# Tuning a minibinder against a fungal M43 peptidase

The target was a peptidase M43 pregnancy-associated plasma-A domain-containing protein from Agaricineae, possibly one domain of it. Its binding site spanned short stretches of helix and their neighbouring loops.

Target sequence: MQLRNLAVALLVAAPAALAQRACGTSISASQIKLAEADFQANKVSVSAAKAFAPIEVYFHVIQGGSTLALGNVPDSQIQAQIDVLNEDYSASGRTFVLKNITRTTNSNWFKSVGPSTSLQTTMKNTLRVGGAATLNIYSVGFQSGSGSGLLGYATFPSSYKSAPKDDGVVILYSSLPGGSTTNYNFGQTATHEVGHWAGLYHTFQGGCSGTGDSVSDTPPEASAASGCPTGRDTCSGGGVDPIHNYMDYSYDSCMTEFTAGQITRMNSQLATYRSI

Starting binder, 94 residues: SYEKRFKILKFIKNPENLRALRAAVLEEVGLDPSELDDYTLKIMIKSFARVYFRKHPNGSISEFIKSFLKFLKNLAKKGKFDEEEFYKELDKFQ

Modelled complex:
Amino acid sequence: MQLRNLAVALLVAAPAALAQRACGTSISASQIKLAEADFQANKVSVSAAKAFAPIEVYFHVIQGGSTLALGNVPDSQIQAQIDVLNEDYSASGRTFVLKNITRTTNSNWFKSVGPSTSLQTTMKNTLRVGGAATLNIYSVGFQSGSGSGLLGYATFPSSYKSAPKDDGVVILYSSLPGGSTTNYNFGQTATHEVGHWAGLYHTFQGGCSGTGDSVSDTPPEASAASGCPTGRDTCSGGGVDPIHNYMDYSYDSCMTEFTAGQITRMNSQLATYRSI
Amino acid sequence: SYEKRFKILKFIKNPENLRALRAAVLEEVGLDPSELDDYTLKIMIKSFARVYFRKHPNGSISEFIKSFLKFLKNLAKKGKFDEEEFYKELDKFQ
């Protein structure tokens, strides 16, 4: 075996695993202050017994070519992702129904869509369907630019009115259930990003101090969790870090819950900004 | 495989079913009640089911239960039955 073939085999045999979930959704402390003031001023309360109509989902496949490795995910993986959302959101009373799948071959979008890029603006202006109540999910490759290495990103409900075409969820195609992204291929990337679309912040927002993620029953957390670090407790008081929460950065297999406070918040956020 | 996983998760959503399942797990594995509560069992089942049905997409619910109990028995034999050891072993199981 030549030295070059051995080096290629070693690279293939030991690909760099993601050390941590990489979400491109961010909001500054000053932006949170403004968003929370607006939410408190306009908040719609939702009764615990309310039955909700299903959230209609439009899934947009962006592919660099015709192969799975170039983002051409089969319909069965997309339906499996909807099944995962229905499972993970079941405690909230929210359900999801797949209304349509679109497929766009565009190598530049597949490689280089990311937060705040003109490419994502063009993609979303071209493809987005529906109004405030409609969930648009875009699967992309995240291979270069500001999106390079991300698992996903999303927009918040409070941003819909000012930027309706921007509204939605963008995820790595290989994070779908059964995908090739080790530790992040059971579908909880979409669960995490839809959590932002429904109004939730990261569990580590604000670290150990301040209003945190604006939910009282999520323990404070100084920084994002990685892997499944059972017993991690980065802040004095409040209990152990919420590593099993969908809004942390744990592995998919480790994330299993939203809190009751998060459910109350997402239902009020959806009612307030999306009229659902 | 999603149908079977959904059935398992729906079953344990009912507190009476989860309580009965915990009692059976404690007896079968040989655990003291203080070593496994309802919440921890539910988390373990959710996490294990994701990994199990990825590896065994055609597995039956009966085979899932047998595999889960065997996994917990092996964990208990190591002398420390807790959530930390469960996730360490789950990573190897994948």

All structures and binding outcomes here came from prediction, and none was measured. Each trial mutated the parent, meaning the best binder so far, and mutations were carried forward only if the trial improved on it.

## The central helix and its flank

Binder helix 3 supplied much of the starting interface, flanked by helices 1 and 5. The first trial was Tyr39Leu/Arg54Gln, both on helix 3. Tyr39 had hydrogen-bonded to target Glu257, while Arg54 had bonded to the backbone of target Asn185 and rested against Phe186. Introducing the pair brought a large decline in predicted binding. Leu39 made no lasting contact, whereas Gln54 kept the old partners and added target Gly178. The lost Glu257 bond was a plausible cause, though so was the lost positive charge.

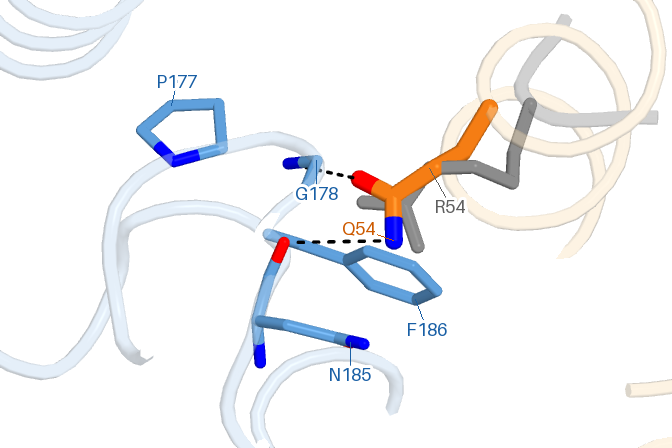
Arg54Gln, with the old side chain gray, the new one orange, and target Gly178, Asn185 and Phe186 blue. Here and below, any dashes link polar atoms that lie close in one sampled model; the description keeps to bonds found in a majority of the models.

Glu84Tyr changed a helix 5 residue that had only grazed target Thr230. Given this mutation, the model expected diminished binding. Tyr84 did pack against Thr230, so the contacts left the decline unexplained.

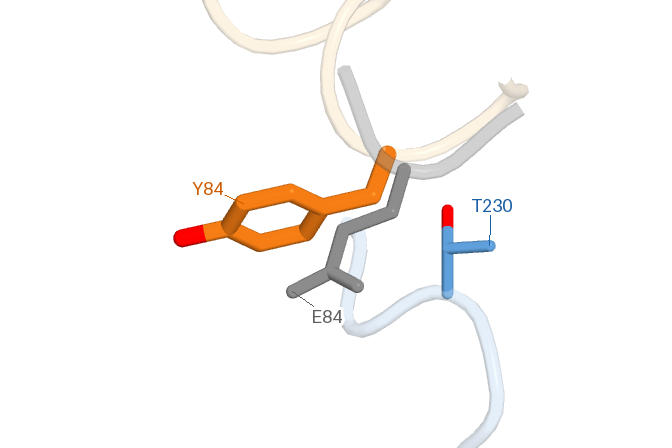
Glu84Tyr beside target Thr230.

Ile45Val/Arg50Lys returned to helix 3. Ile45 had made no lasting contact. Arg50 had formed a salt bridge with target Asp88, lain against Phe186 and Gln188, and hydrogen-bonded to Tyr246 and the backbones of Asp252 and Met255. In the predictions, the pair appeared to boost binding greatly, and it became the parent. Lys50 gave up Asp88 and Tyr246, kept Phe186 and the backbone bonds, and gained a hydrogen bond to Gln188. Its compact amine may have fitted better than arginine's broad guanidinium group, although Val45, still clear of the target, could also have contributed.

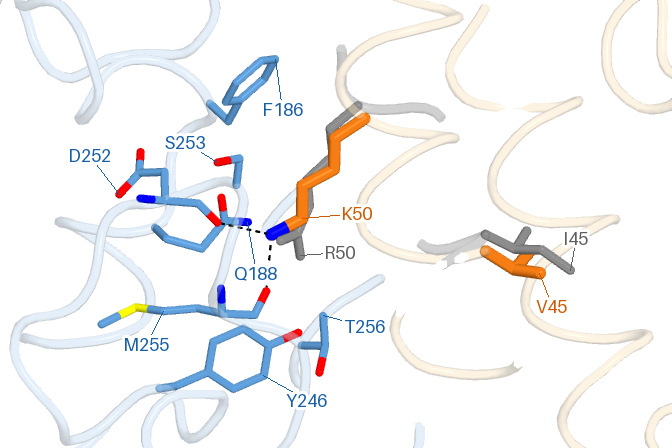
Arg50Lys and Ile45Val, with target Phe186, Gln188, Tyr246, Asp252 and Met255.

Tyr39Phe/Lys46Arg/Arg54Tyr replaced residues that had hydrogen-bonded, respectively, to target Glu257 and the backbones of Thr256 and Asn185. Carrying these mutations, the binder was predicted to be far weaker than the parent. Arg46 preserved the lysine's contacts, but Phe39, lacking a hydroxyl, only brushed Glu257. Tyr54 lay against target Gly178 and Phe186 without bonding to Asn185, and binder Lys50 lost its bond to target Gln188. Packing apparently could not replace these polar links.

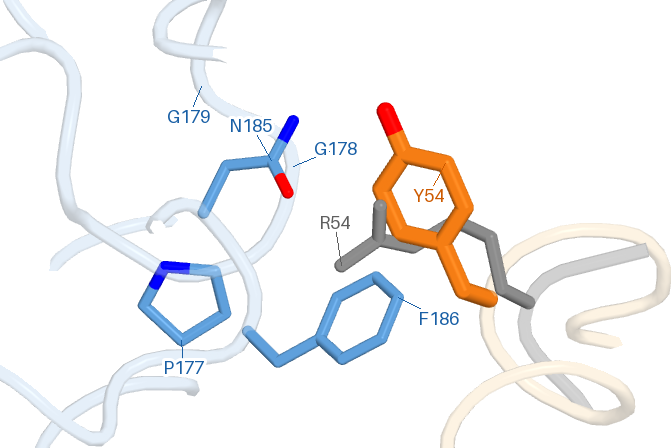
Arg54Tyr near target Gly178, Asn185 and Phe186.

Lys50Ile changed only the lysine that had touched target Phe186 and bonded to Gln188, Asp252 and Met255. The result was a steep fall in computed binding. The model could no longer place the binder reliably. Isoleucine's short, branched side chain cannot donate hydrogen bonds, which suggested that this site needed a long donor.

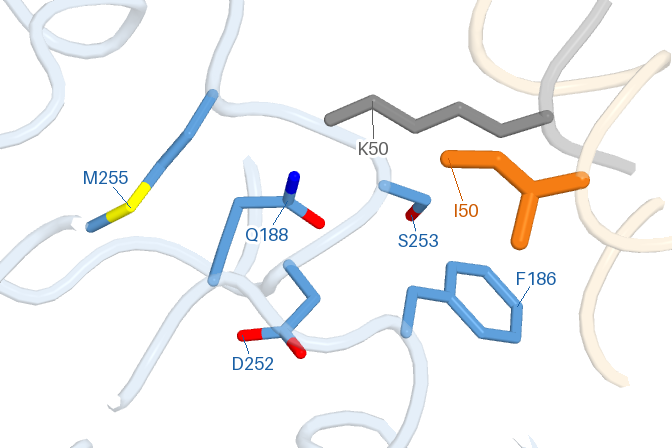
Lys50Ile with target Phe186, Gln188, Asp252 and Met255.

## The helices on either side

In Arg54Leu/Glu84Gln/Tyr87Ile, Arg54 had engaged target Asn185 and Phe186, Glu84 had skimmed Thr230, and Tyr87 had covered Cys228, Thr230 and His244. With these changes, the model expected greatly diminished binding. No dependable arrangement of the complex emerged. Removing a hydrogen-bond donor and an aromatic ring together may have loosened separate patches, but the blame could not be apportioned.

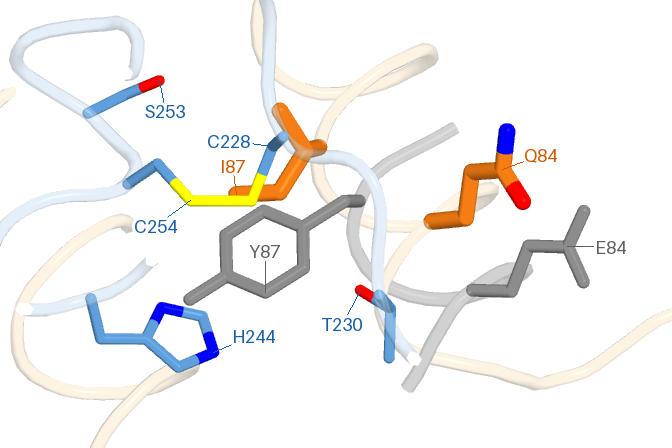
Tyr87Ile and Glu84Gln with target Cys228, Thr230 and His244.

Lys13Tyr/Lys50Arg/Glu83Gly spanned helices 1, 3 and 5. Lys13 had just reached target Ser90 and Ala91, Lys50 had occupied the site by target Gln188, and Glu83 had touched target Thr230 and hydrogen-bonded to His244. The combination appeared to compromise modelled binding severely. The binder sat differently, with Tyr13 bonded to target Glu87, Arg50 salt-bridged to target Asp83, and Gly83 grazing target Gly178. These new contacts seemed a poor exchange for the original ones.

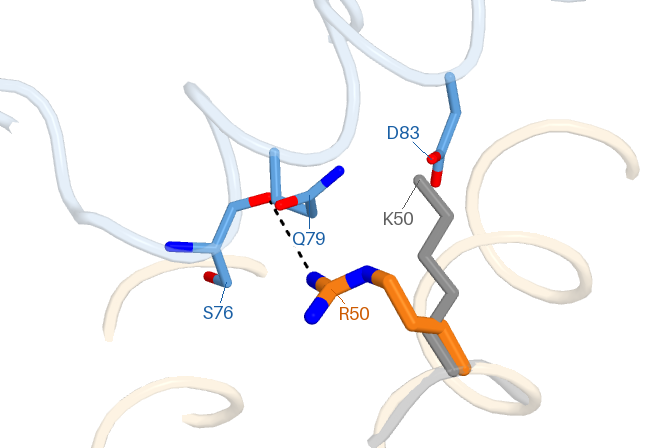
Lys50Arg, with the old binder laid onto the new pose, near target Ser76, Gln79 and Asp83.

Tyr39His/Glu85Leu altered the tyrosine bonded to target Glu257 and a glutamate with no regular partner. Carrying both, the binder was predicted to be little different from the parent, which stayed in place. His39 kept the Glu257 hydrogen bond, and Leu85 remained off the interface. Unlike leucine and phenylalanine, histidine can donate a side-chain hydrogen bond, which probably explained the tolerance.

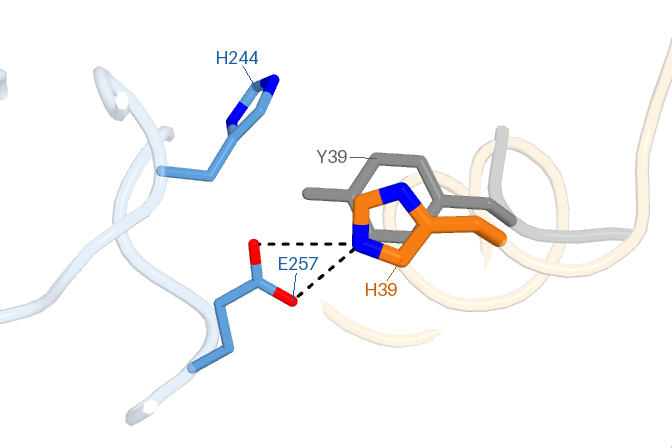
Tyr39His beside target His244 and Glu257.

Next came Phe6Met/Tyr87Phe/Gln94Ile. Phe6 had leaned on target Glu87, Tyr87 had covered target Cys228, Thr230 and His244, and Gln94 had brushed target Phe186. Introducing the set improved predicted binding, and all three mutations were carried forward. Met6 still met target Glu87, Phe87 kept Cys228 and His244, and Ile94 skimmed target Ser253. Binder Tyr2 also gained contact with target Asn86. The hydroxyl at binder position 87 seemed dispensable, but no single mutation could be credited.

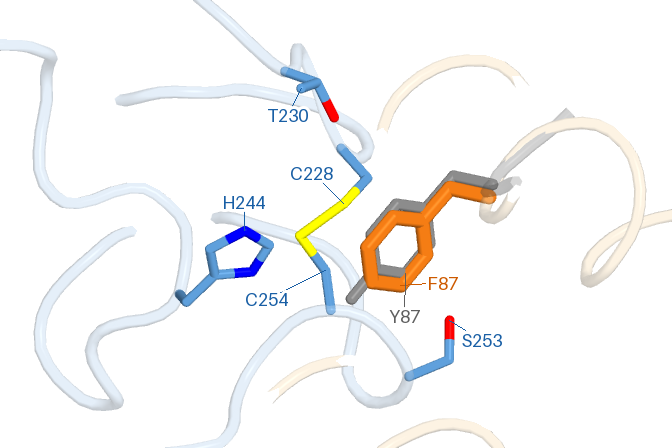
Tyr87Phe with target Cys228, Thr230 and His244.

## Around target Ser253

In Ser47Thr/Lys50Arg/Phe87His, Ser47 had bonded to the backbone of target Ser253, Lys50 had bonded to Gln188 and nearby backbone, and Phe87 had rested on Cys228 and His244. Given these mutations, the model expected much poorer binding. Thr47 retained its bond, Arg50 recovered the salt bridge with target Asp88 but lost Gln188, and His87 lost His244. This was consistent with a preference for lysine at position 50, although the other changes clouded the comparison.

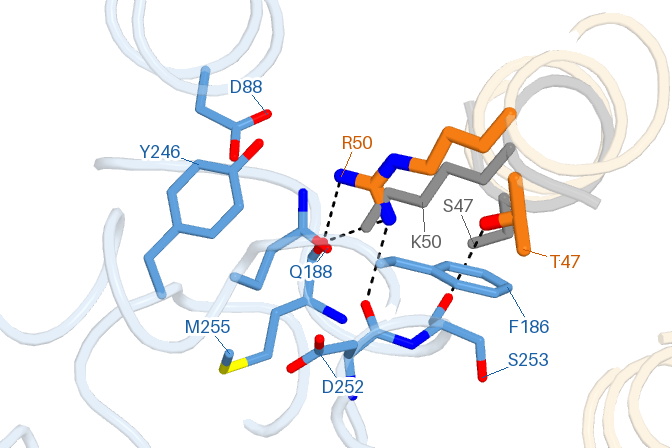
Lys50Arg and Ser47Thr with target Asp88, Phe186, Gln188 and Ser253.

Asp91Gln changed a helix 5 residue that had scarcely reached target Ser253. It appeared to boost computed binding and joined the parent. Gln91 hydrogen-bonded to target Asn183 and packed against Tyr251. The longer, neutral side chain probably reached partners that aspartate could not, and shedding a negative charge may also have suited this acidic site.

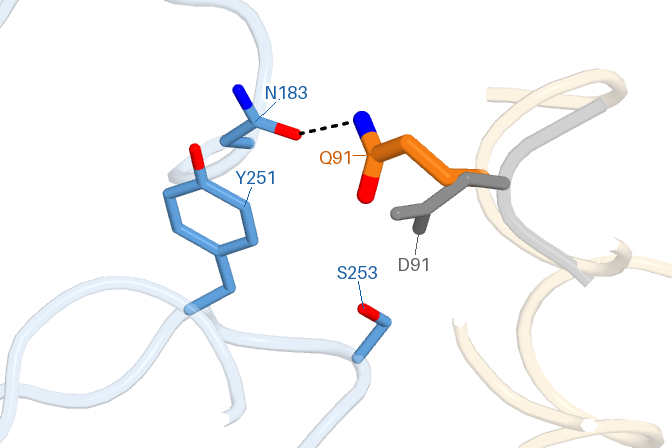
Asp91Gln with target Asn183, Tyr251 and Ser253.

## The patches at target Glu87 and Thr230

Arg5Met/Glu83Met replaced two charged residues. Arg5 had formed a salt bridge with target Glu87, while Glu83 had touched target Thr230 and bonded to His244. With both methionines, the binder was predicted to be far weaker than the parent. Its position on the target became uncertain. Methionine could reproduce neither polar interaction, so either loss, or both, may have mattered.

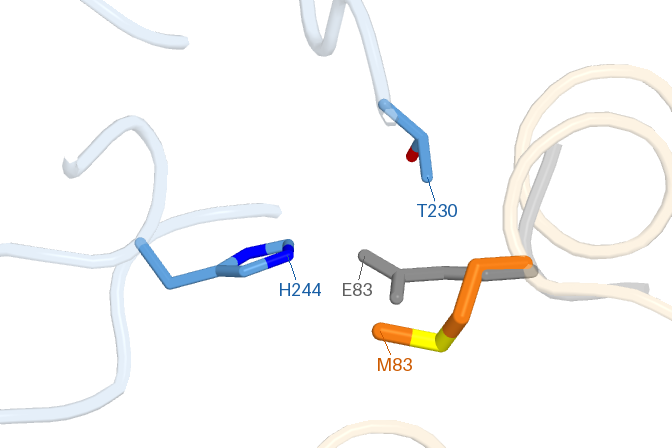
Glu83Met with target Thr230 and His244.

In Leu9Ile/Asp82Thr/Glu84Ala, Leu9 had lain against target Glu87, Asp82 had sat in a loop without a target partner, and Glu84 by now rested on target Thr230. Introducing them produced no real shift in predicted binding, and they were not kept. Ile9 and Ala84 held the same contacts, and Thr82 stayed clear. Binder Glu83 gained a hydrogen bond to Thr230, without evident benefit.

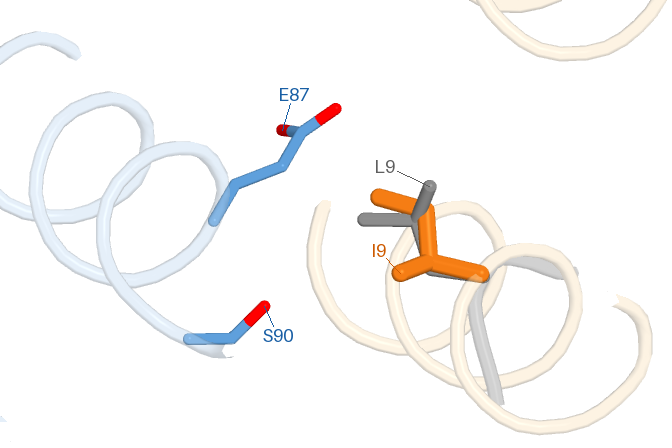
Leu9Ile near target Glu87 and Ser90.

Ala24Glu/Glu84Ala paired a helix 2 position off the interface with the glutamate resting on target Thr230. The model expected essentially unaltered binding, so the parent stood. Glu24 found no partner, Ala84 still touched Thr230, and binder Glu83 again bonded to that threonine. The charge at position 84 therefore seemed unimportant.

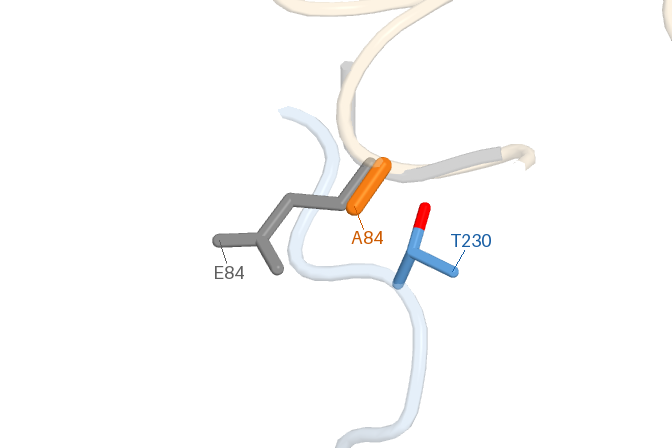
Glu84Ala beside target Thr230.

Leu9Ile was then tried alone, at the helix 1 leucine lying against target Glu87. It appeared neutral for predicted binding and was not adopted. Ile9 made the same contact, suggesting that either branching pattern fitted there.

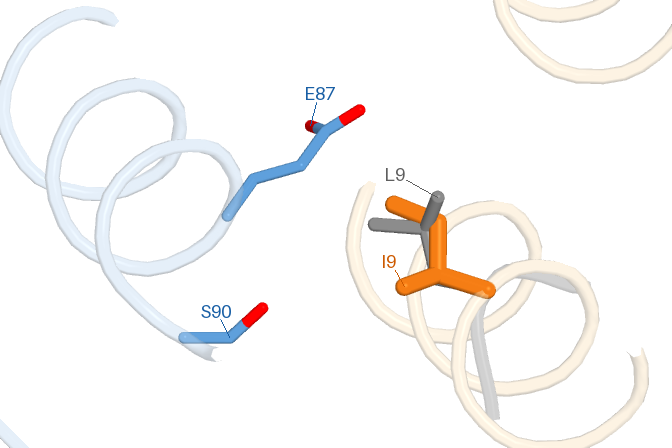
Leu9Ile as a single mutation, with target Glu87 and Ser90.

## The whole interface

The best design carried Phe6Met/Ile45Val/Arg50Lys/Tyr87Phe/Asp91Gln/Gln94Ile. It was predicted to bind far better than the starting binder, with a confidently modelled interface.

Final sequence: SYEKRMKILKFIKNPENLRALRAAVLEEVGLDPSELDDYTLKIMVKSFAKVYFRKHPNGSISEFIKSFLKFLKNLAKKGKFDEEEFFKELQKFI

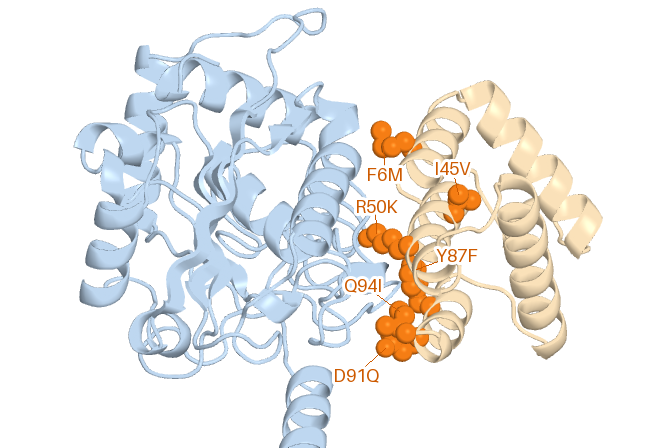
The final complex, with the target pale blue, the binder pale orange, and side chains that differ from the start as orange spheres.

The predictions favored hydrogen-bond donors along binder helix 3. Lys50 reached target Gln188 and the backbones of Asp252 and Met255, while tyrosine or histidine at position 39 served target Glu257. Binder Lys46, Ser47 and Arg54 supplied further bonds to the target's backbone.

On helix 5, the favored design placed Gln91 by target Asn183 and Tyr251, an aromatic Phe87 against target Cys228 and His244, and Glu83 within bonding reach of that histidine. On helix 1, Arg5 paired with target Glu87, with binder Tyr2, Met6 and Leu9 packed around it.

In single mutations, the predictions disfavored isoleucine at binder position 50 and tyrosine at 84. They also argued against restoring Arg50, removing the donor at 39, or replacing Arg5, Arg54 or Glu83, though that evidence came only from combined mutations. Overall, they favored keeping well-placed polar side chains over exchanging them for hydrophobic ones.